# Reading a Helical Binder, One Mutation at a Time

## The starting design and how it sits

The target is a MalT-like TPR region domain-containing protein from Agaricomycetidae, and the sequence used here may be one domain of it. TPR proteins are built from repeated pairs of helices. The binder is a 68-residue minibinder. Every structure and every binding outcome below is a computer prediction, not a measurement.

Target sequence: MLGQAKAQFDMIGSKLGAVQCLQSLGNILRMENKYADAKDMLGQAKAQFDMIGSKLGAVRCLQSLGDILRMENKYADAKDMLGQAKAQFDMIGDKLGAAQCLWSLGNILRMENKYADAKDMLGQAKAQFDMIGHRLEAAECLEILENILLMED

Starting binder: DILKKLKKLFKILLKIAESGSDGGIDTIKEILENVEDFIDADDDIGKMAYSIKKIAEGLLKQAKKKQQ

The two are predicted to dock like this:
């Protein structure tokens, strides 16, 4: 009886490690601009995170998928997916994930030339990165805000 | 090329996770040593190296539990 329960826990632990590898490989494909392959692998990883009950893993996959759509200039779909990811990060209490979604959403608004809305959203993202001590991401927000000021003139 | 190396390490970890953790302890320890050179990078390389470290540590804990 104890041996069966231990074997089941070990299998779940190995499954988590495997899904985390799939997620990371999917993100590498995204960084290599291999978006079709990245979407396929991240979709598989998200489905497996859902199945094993890892909400954080699943929402990180959703965020990555939304960012791929943004990089593909599919802004309507990207905004929908990143909005869902932000809401789920808020529910989990993951402030970093929520701020990263705000950054991505703000960049979509910038690409759509909606500069007032982009400045508001990127300003919120910067404030959140500052609060949680993420200086590099806060600096990225500031750089983009400065670029928007140049583009508005 | 660093990205290819990190991708290879993720593929090795995936194989270990799929096959069961007990047979890969020495390989996991070797991966942990090799990734240490990249951890302090403050870019995507450092983030990936840290991710490898966390996955490998989790698999190592699972392998040690199996040895009890």
């Amino acid at each position: 009886m104890l041996g069966q329960a231990k074997a089941q826990f070990d299998m779940i632990g190995s499954k988590l490690g495997a899904v985390q590898c799939l997620q990371s490989l999917g993100n590498i494909l995204r960084m290599e601009n291999k978006y079709a392959d990245a979407k396929d692998m991240l979709g598989q990883a998200k489905a497996q995170f859902d199945m094993i009950g890892s909400k954080l893993g699943a929402v990180r996959c959703l965020q990555s998928l939304g960012d791929i759509l943004r990089m593909e200039n599919k802004y309507a779909d990207a905004k929908d997916m990143l909005g869902q990811a932000k809401a789920q990060f808020d529910m989990i209490g993951d402030k970093l994930g929520a701020a990263q979604c705000l950054w991505s959403l703000g960049n979509i608004l910038r690409m759509e030339n909606k500069y007032a809305d982009a400045k508001d959203m990127l300003g919120q993202a910067k404030a959140q990165f500052d609060m949680i001590g993420h200086r590099l991401e806060a600096a990225e927000c500031l750089e983009i805000l400065e670029n928007i000021l140049l583009m508005e003139d | 090329d660093i990205l290819k190396k990190l991708k290879k390490l993720f593929k090795i970890l995936l194989k270990i996770a799929e096959s069961g953790s007990d047979g890969g302890i020495d390989t996991i320890k070797e991966i942990l040593e090799n990734v240490e050179d990249f951890i302090d990078a403050d870019d995507d390389i450092g983030k990936m190296a840290y991710s490898i470290k966390k996955i490998a540590e989790g698999l190592l804990k699972q392998a040690k539990k199996k040895q009890q």

The binder lays two of its helices, helix 1 and helix 3, against the target's helices. Along helix 1, Leu3, Lys7 and Phe10 meet the target's Ile28, and Phe10 also reaches Ser24 and Leu25. Lys7 forms a salt bridge with the target's Glu32, though the target's Lys34, also positive, is close by. Further along, Leu14 packs against the target's Ala18 and Cys21, and Ala17 sits by Gly17 and Ala18.

On helix 3, Asp44 and Met48 lie near the target's Met31, Ile55 covers Gln20 and Cys21, and Gln62 and Lys66 reach Gly13 and Asp10. The binder's Asp42, in the loop before helix 3, touches the target's Leu136.

Each round tests one or two mutations on the best design so far, the incumbent. Try to guess each answer before reading on.

## The loop, the helix ends and the middle of helix 1

Does the D42Q and Q62R variant retain less affinity for the target than the incumbent? No, it is predicted to retain about the same, so the incumbent stays. In the loop, Gln42 has only a marginal contact with the target's Leu136, where Asp42 packed against it. Near the end of helix 3, Arg62 still packs on the target's Gly13, as Gln62 did. Glycine offers no side chain to pair with, which may be why the new positive charge changes little.

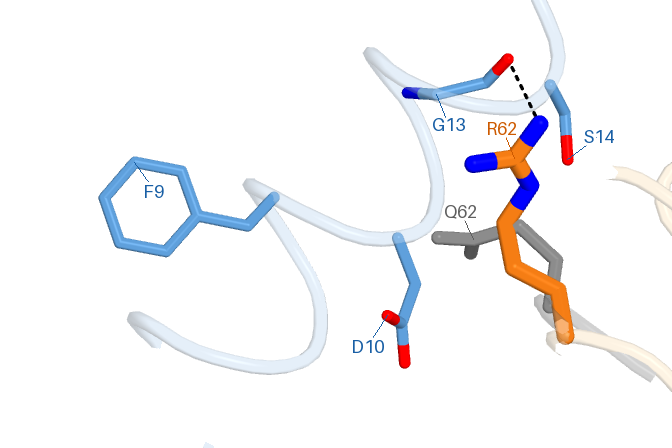
Close-up of Q62R, old side chain gray and new one orange, with the target's Phe9, Asp10, Gly13 and Ser14 in blue. Throughout, dashed lines are the polar contacts of just the one model drawn; only those that persist from model to model count as bonds in the text.

If L3F went into the binder, would the complex with the target be more or less stable? Less stable, by prediction, and the mutation is dropped. Leu3, near the start of helix 1, packs on the target's Ile28. The model does not place Phe3 reliably, so there are no new contacts to read. Perhaps the bulkier aromatic ring fits poorly where leucine sat comfortably.

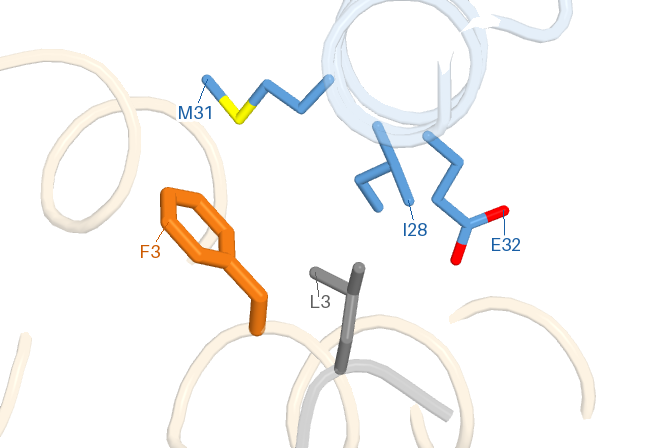
Close-up of L3F with the target's Ile28, Met31 and Glu32.

Is the pair L3F and K66Y harmful or helpful? Harmful, apparently, in the prediction, and the incumbent is kept. Lys66, near the end of helix 3, packs on the target's Asp10, a natural neighbor for a positive charge. Tyrosine gives up that charge, but neither new side chain has a trustworthy position. Since L3F already scores worse by itself, this round cannot say what K66Y adds.

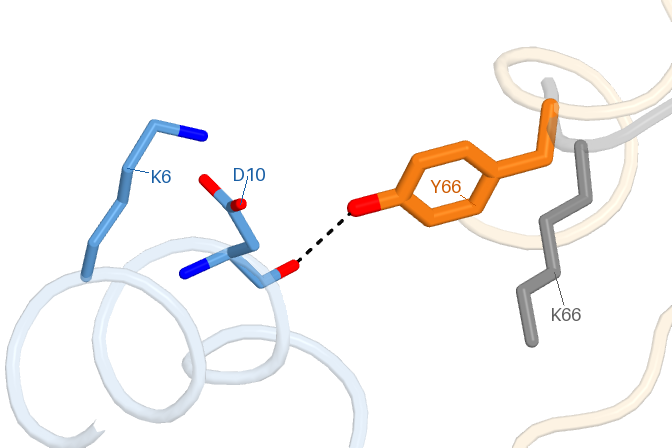
Close-up of K66Y with the target's Lys6 and Asp10.

L13F with L14P: keep or toss, binding-wise? Toss; predicted binding worsens. Both positions are in the middle of helix 1. Leu14 packs on the target's Ala18 and Cys21, while Leu13 only grazes Cys21. Neither replacement is placed with confidence. Proline tends to disrupt a helix, which is a likely reason for the loss, but the two mutations are not separated.

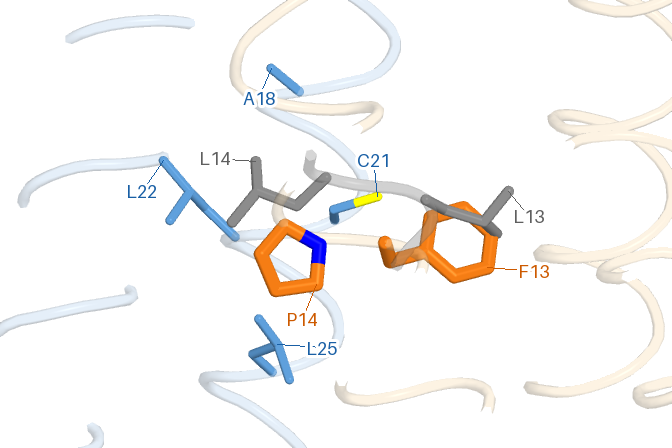
Close-up of L14P and L13F, the variant laid onto the earlier design's pose, with the target's Ala18, Cys21, Leu22 and Leu25.

## Positions 48, 10 and 62

When comparing with the incumbent, has the M48E version improved binding to the target? Yes, predicted binding has improved, and M48E becomes part of the new incumbent. Met48, on helix 3, packs on the target's Ile28 and Met31. Glu48 keeps Met31, gives up Ile28, and gains hydrogen bonds to the target's Ser24 and Asn27 while packing on both. A charged, polar side chain probably suits those two polar residues better than methionine does.

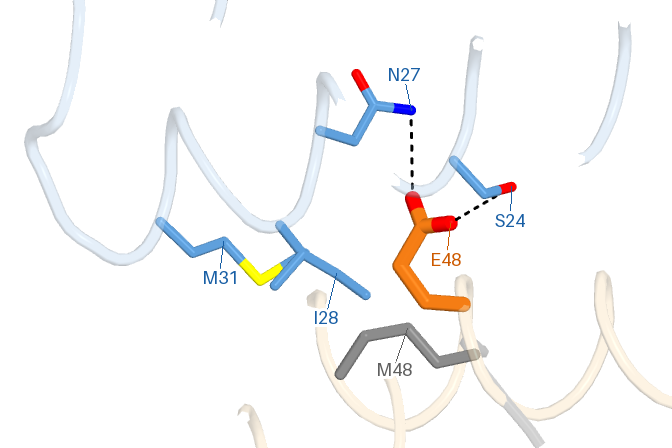
Close-up of M48E with the target's Ser24, Asn27, Ile28 and Met31.

I'd welcome your opinion: does F10L with D42Q push the affinity of the binder up or down? Up, and by a large margin in the prediction; both mutations are carried forward. Leu10, on helix 1, still packs on the target's Cys21, Ser24 and Leu25 but lets go of Ile28, which Glu48 now touches. Gln42 has no steady contact with the target. Lys7 gains packing on the target's Glu32, while Lys11 loses Leu25 and Ser51 loses a hydrogen bond to Ser24. This mixed tally does not explain so large a gain. The smaller leucine may simply fit better, but the round does not isolate it from D42Q.

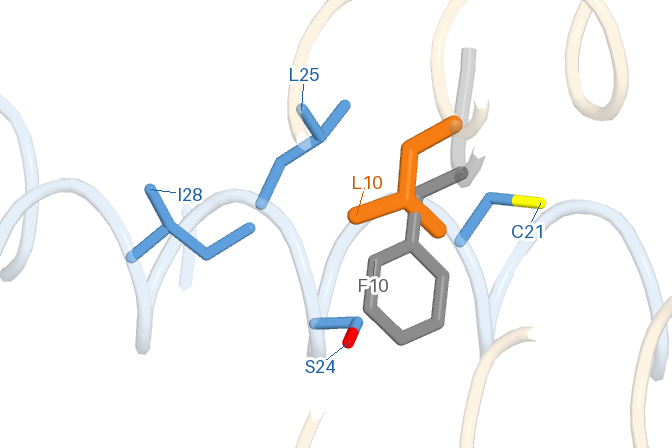
Close-up of F10L with the target's Cys21, Ser24, Leu25 and Ile28.

Does the E48M and Q62I variant retain less affinity than the incumbent? Yes, it is predicted to retain less, so neither mutation is adopted. Met48 still packs on the target's Ser24, Asn27 and Ile28, but the hydrogen bonds to Ser24 and Asn27 are gone, as methionine's side chain cannot replace them. On helix 3, Ile62 keeps its packing on the target's Gly13 but loses the hydrogen bond that Gln62 made to that residue's backbone. Lys7 also loses its packing on Glu32. With M48E already favored by itself, the return to methionine is the likelier culprit.

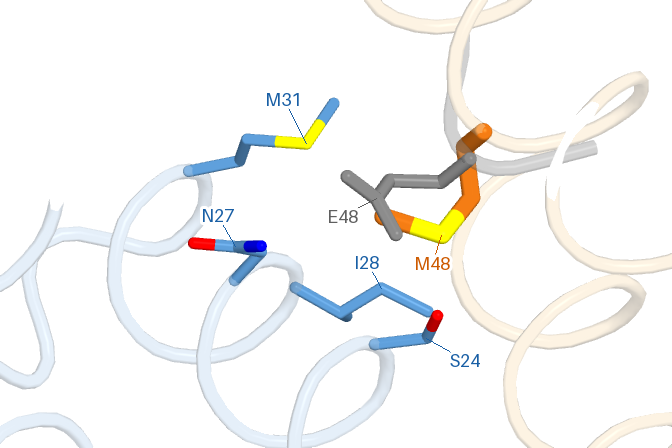
Close-up of E48M with the target's Ser24, Asn27, Ile28 and Met31.

## The far end of helix 1 and the two ends of helix 3

If E18P went into the binder, would the complex be more or less stable? Less stable, according to the prediction, so Glu18 stays. This residue is near the end of helix 1 and makes only slight contact with the target's Ala18; Pro18 makes equally slight contact with Ser14. Elsewhere, Gln42 gains packing on the target's Leu136 and Glu48 on Met31, so the contacts do not explain the loss. Strain that proline puts on the helix is a reasonable guess.

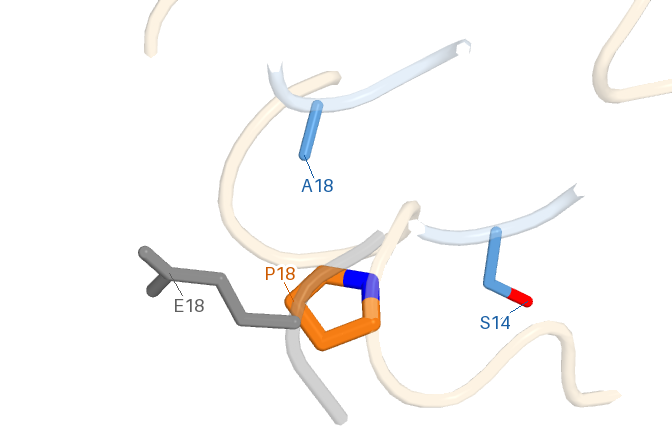
Close-up of E18P with the target's Ser14 and Ala18.

Is D44E with Q62I harmful or helpful? Helpful, apparently: predicted binding improves, and both mutations join the incumbent. At the start of helix 3, Glu44 keeps what Asp44 had, a salt bridge with the target's Arg30 and packing on Met31. At the other end, Ile62 trades the hydrogen bond to Gly13's backbone for packing on Asp10 as well as Gly13. The greasy side chain may gain more from that packing than the hydrogen bond was worth, though this round alone cannot divide the credit.

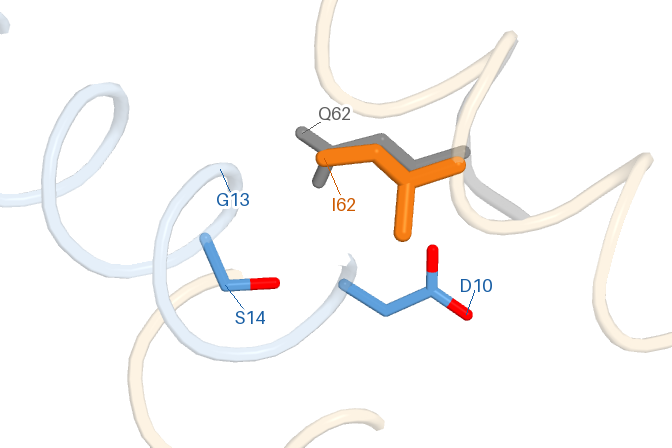
Close-up of Q62I with the target's Asp10, Gly13 and Ser14.

## Along helix 1 and across to helix 3

L10N with S51Y: keep or toss, binding-wise? Either; predicted binding is about the same, and the incumbent stands. Asn10 packs on the target's Cys21 and Leu25 and swaps packing on Ser24 for a hydrogen bond to it. On helix 3, Ser51 hardly meets the target, whereas Tyr51 packs on Gln20, Gln23 and Ser24 and hydrogen-bonds to Gln23. Meanwhile Glu48 loses its contacts with the target's Asn27, and Ile62 loses Asp10. The new polar contacts are perhaps paid for by those losses.

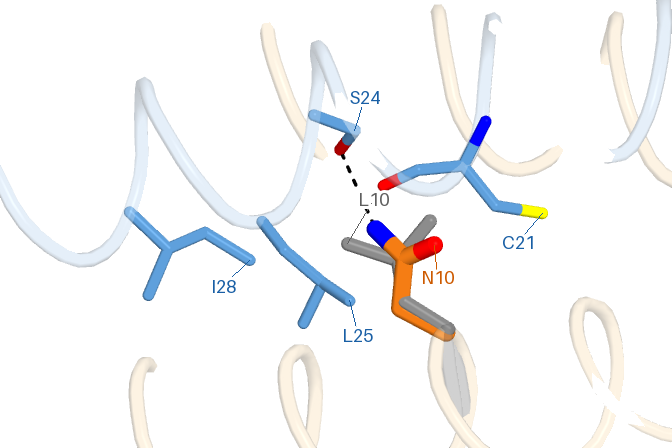
Close-up of L10N with the target's Cys21, Ser24, Leu25 and Ile28.

When comparing with the incumbent, has the L3K version improved binding? No, predicted binding is on a par, and Leu3 remains. Lys3 packs on the same target residues as Leu3: Ile28, Met31 and Glu32. Lysine's long carbon chain can lie against greasy neighbors, and its positive charge should be at ease near Glu32, which may be why so different a residue does no harm.

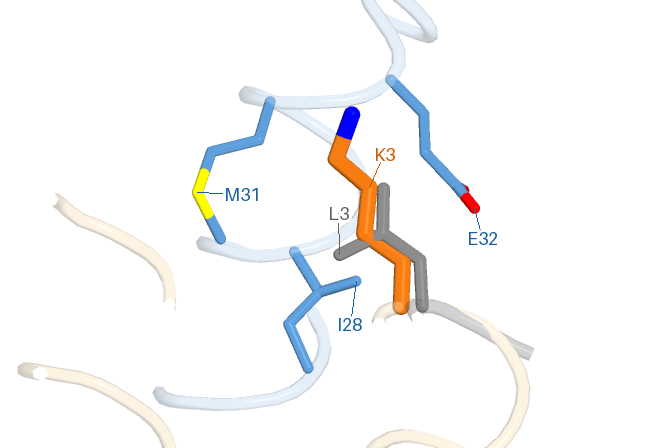
Close-up of L3K with the target's Ile28, Met31 and Glu32.

Does L6Y with L14K push the affinity up or down? Neither direction, it seems from the prediction, and the incumbent is unchanged. On helix 1, Tyr6 brushes the target's Ile28 just as Leu6 did, and Lys14 still packs on Ala18 and Cys21, probably through its carbon chain. The backbone of Gly20 gains a hydrogen bond to the target's Ser14. However, Glu48 loses its hydrogen bonds to Ser24 and Asn27, and Leu3 loses Glu32. Those losses would suggest a decline, so the contacts do not account for the tie.

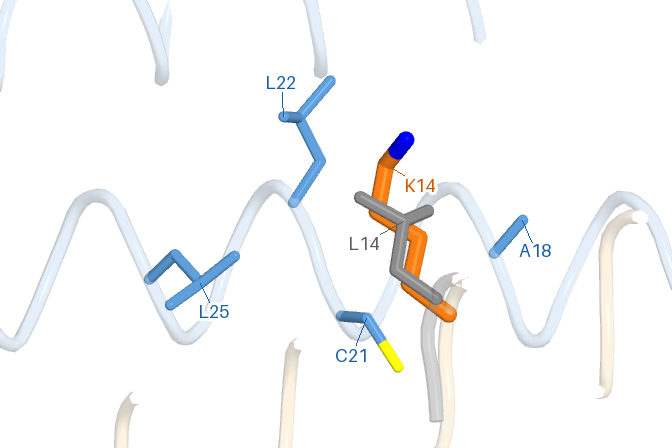
Close-up of L14K with the target's Ala18, Cys21, Leu22 and Leu25.

Does the L3I and I45F variant retain less affinity than the incumbent? Yes, far less in the prediction, and it is set aside. Ile3 keeps only the target's Glu32, losing Ile28 and Met31; its shorter, branched side chain may not reach them. On helix 3, Phe45 packs on Met31, which Ile45 scarcely meets. Lys7 loses Leu25, and Glu48 loses Asn27. Either mutation could be responsible.

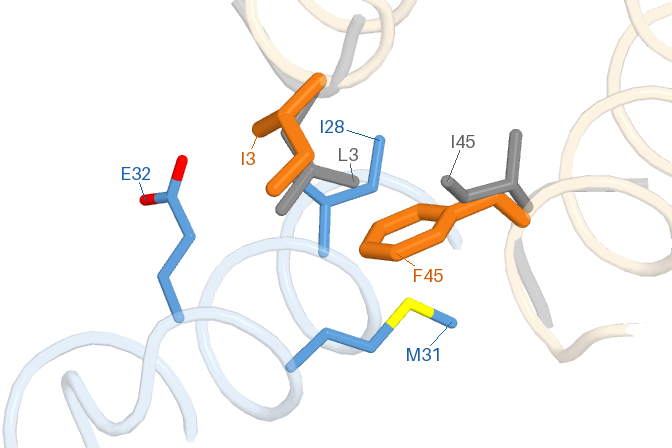
Close-up of L3I and I45F with the target's Ile28, Met31 and Glu32.

## Position 44 and its neighbors, then back to helix 1

If E44D went into the binder, would the complex be more or less stable? About equally stable, by prediction, so Glu44 stays. Asp44 makes the same salt bridge with the target's Arg30 and the same packing on Met31. Both residues carry a negative charge, which seems to be what counts. This also suggests that the earlier gain from D44E with Q62I came mainly from Ile62.

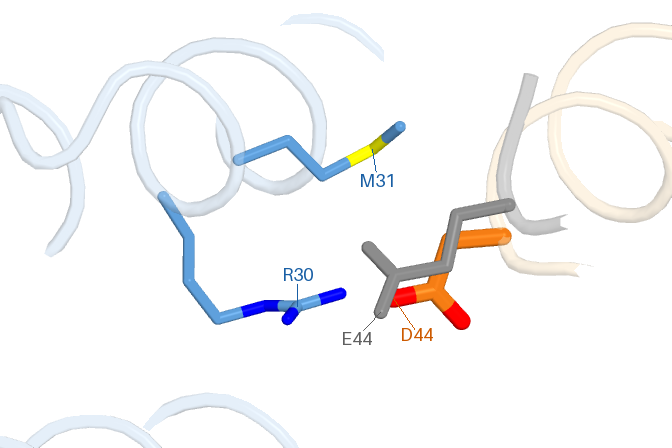
Close-up of E44D with the target's Arg30 and Met31.

Is L13R with I45L harmful or helpful? Harmful, apparently, and severely so in the prediction; the incumbent holds. Leu13 and Ile45 are both at the margin of the interface, beside the target's Cys21 and Met31. Neither replacement is positioned reliably, so the contacts cannot explain the drop. A charged arginine in place of a greasy leucine is one plausible cause, but I45L is not ruled out.

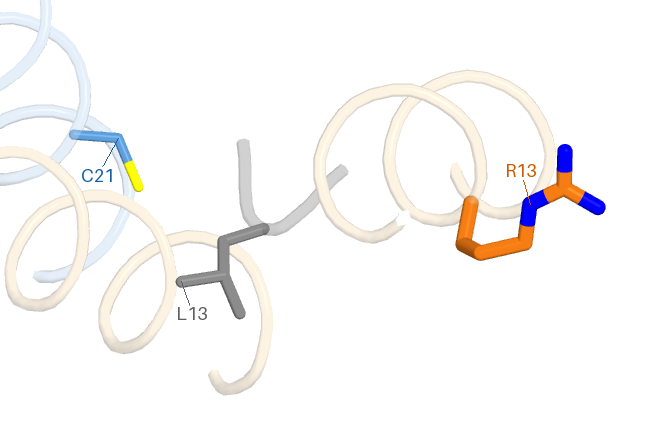
Close-up of L13R, the variant laid onto the earlier design's pose, with the target's Cys21.

A17Q with E44G: keep or toss, binding-wise? Toss; predicted binding worsens. On helix 1, Gln17 actually gains, packing on the target's Gly17 as well as Ala18 and hydrogen-bonding to Ala18's backbone. But Gly44 has no side chain to hold the salt bridge with Arg30, and it barely meets Met31. Ile62 also loses Asp10 and Gly13. The missing bridge is a likely cause, though not an isolated one.

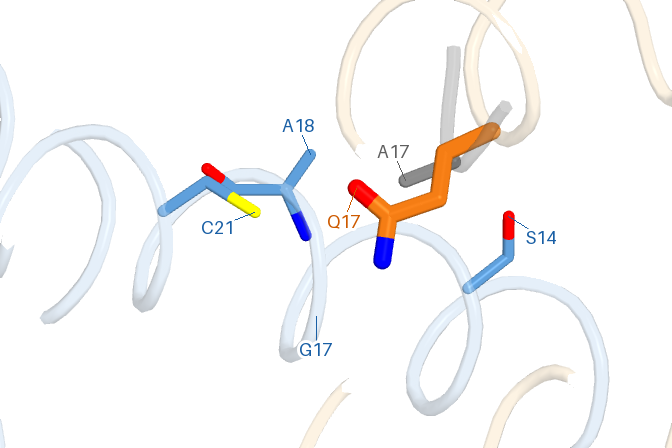
Close-up of A17Q with the target's Ser14, Gly17, Ala18 and Cys21.

When comparing with the incumbent, has the K7P and E18L version improved binding? No, predicted binding has declined, and Lys7 and Glu18 stay. On helix 1, Lys7 packs on the target's Leu25, Ile28 and Glu32 and has its salt bridge with Glu32. Pro7 keeps only Ile28, and Leu3 loses Ile28 too. Leu18 touches Ala18 as faintly as Glu18 did. Proline carries no charge to pair with Glu32, which probably hurts more than easing the crowding near Lys34 helps.

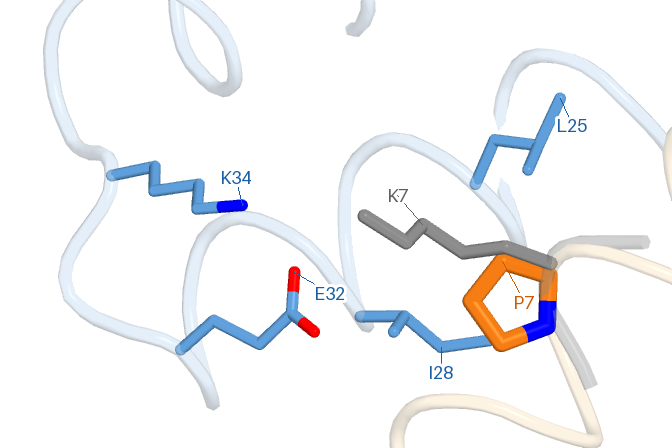
Close-up of K7P with the target's Leu25, Ile28, Glu32 and Lys34.

## The best design

The best design is the incumbent carrying F10L, D42Q, D44E, M48E and Q62I. It is predicted to bind far better than the starting design.

Final binder: DILKKLKKLLKILLKIAESGSDGGIDTIKEILENVEDFIDAQDEIGKEAYSIKKIAEGLLKIAKKKQQ

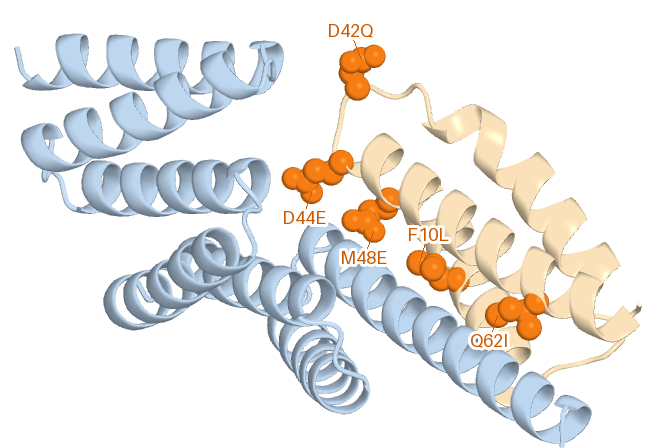
The whole final complex, target pale blue and binder pale orange, with the side chains that differ from the start as orange spheres.

## What this target wants from a binder

The clearest lesson is at position 48. The predictions favor glutamate there, facing the target's Ser24 and Asn27, over methionine. Position 44 wants a negative charge for Arg30; aspartate and glutamate serve equally, and glycine appears in a losing pair. Position 7 seems to want lysine, for Glu32.

Position 62, beside Asp10 and Gly13, appears to favor isoleucine over glutamine. Position 10 probably prefers leucine to phenylalanine, although that change came with D42Q, and asparagine held level alongside S51Y. Position 3 accepts leucine or lysine but not phenylalanine, and isoleucine is doubtful. Position 14 takes leucine, or lysine in company with L6Y. Ile55, against Gly17, Gln20 and Cys21, was never varied.

Avoid proline in helix 1: all three variants with it are predicted to be worse, though only E18P was tested alone. Be wary, too, of changing Leu13 or Ile45. They barely meet the target, yet every variant that alters them is predicted to lose, always with a second mutation present.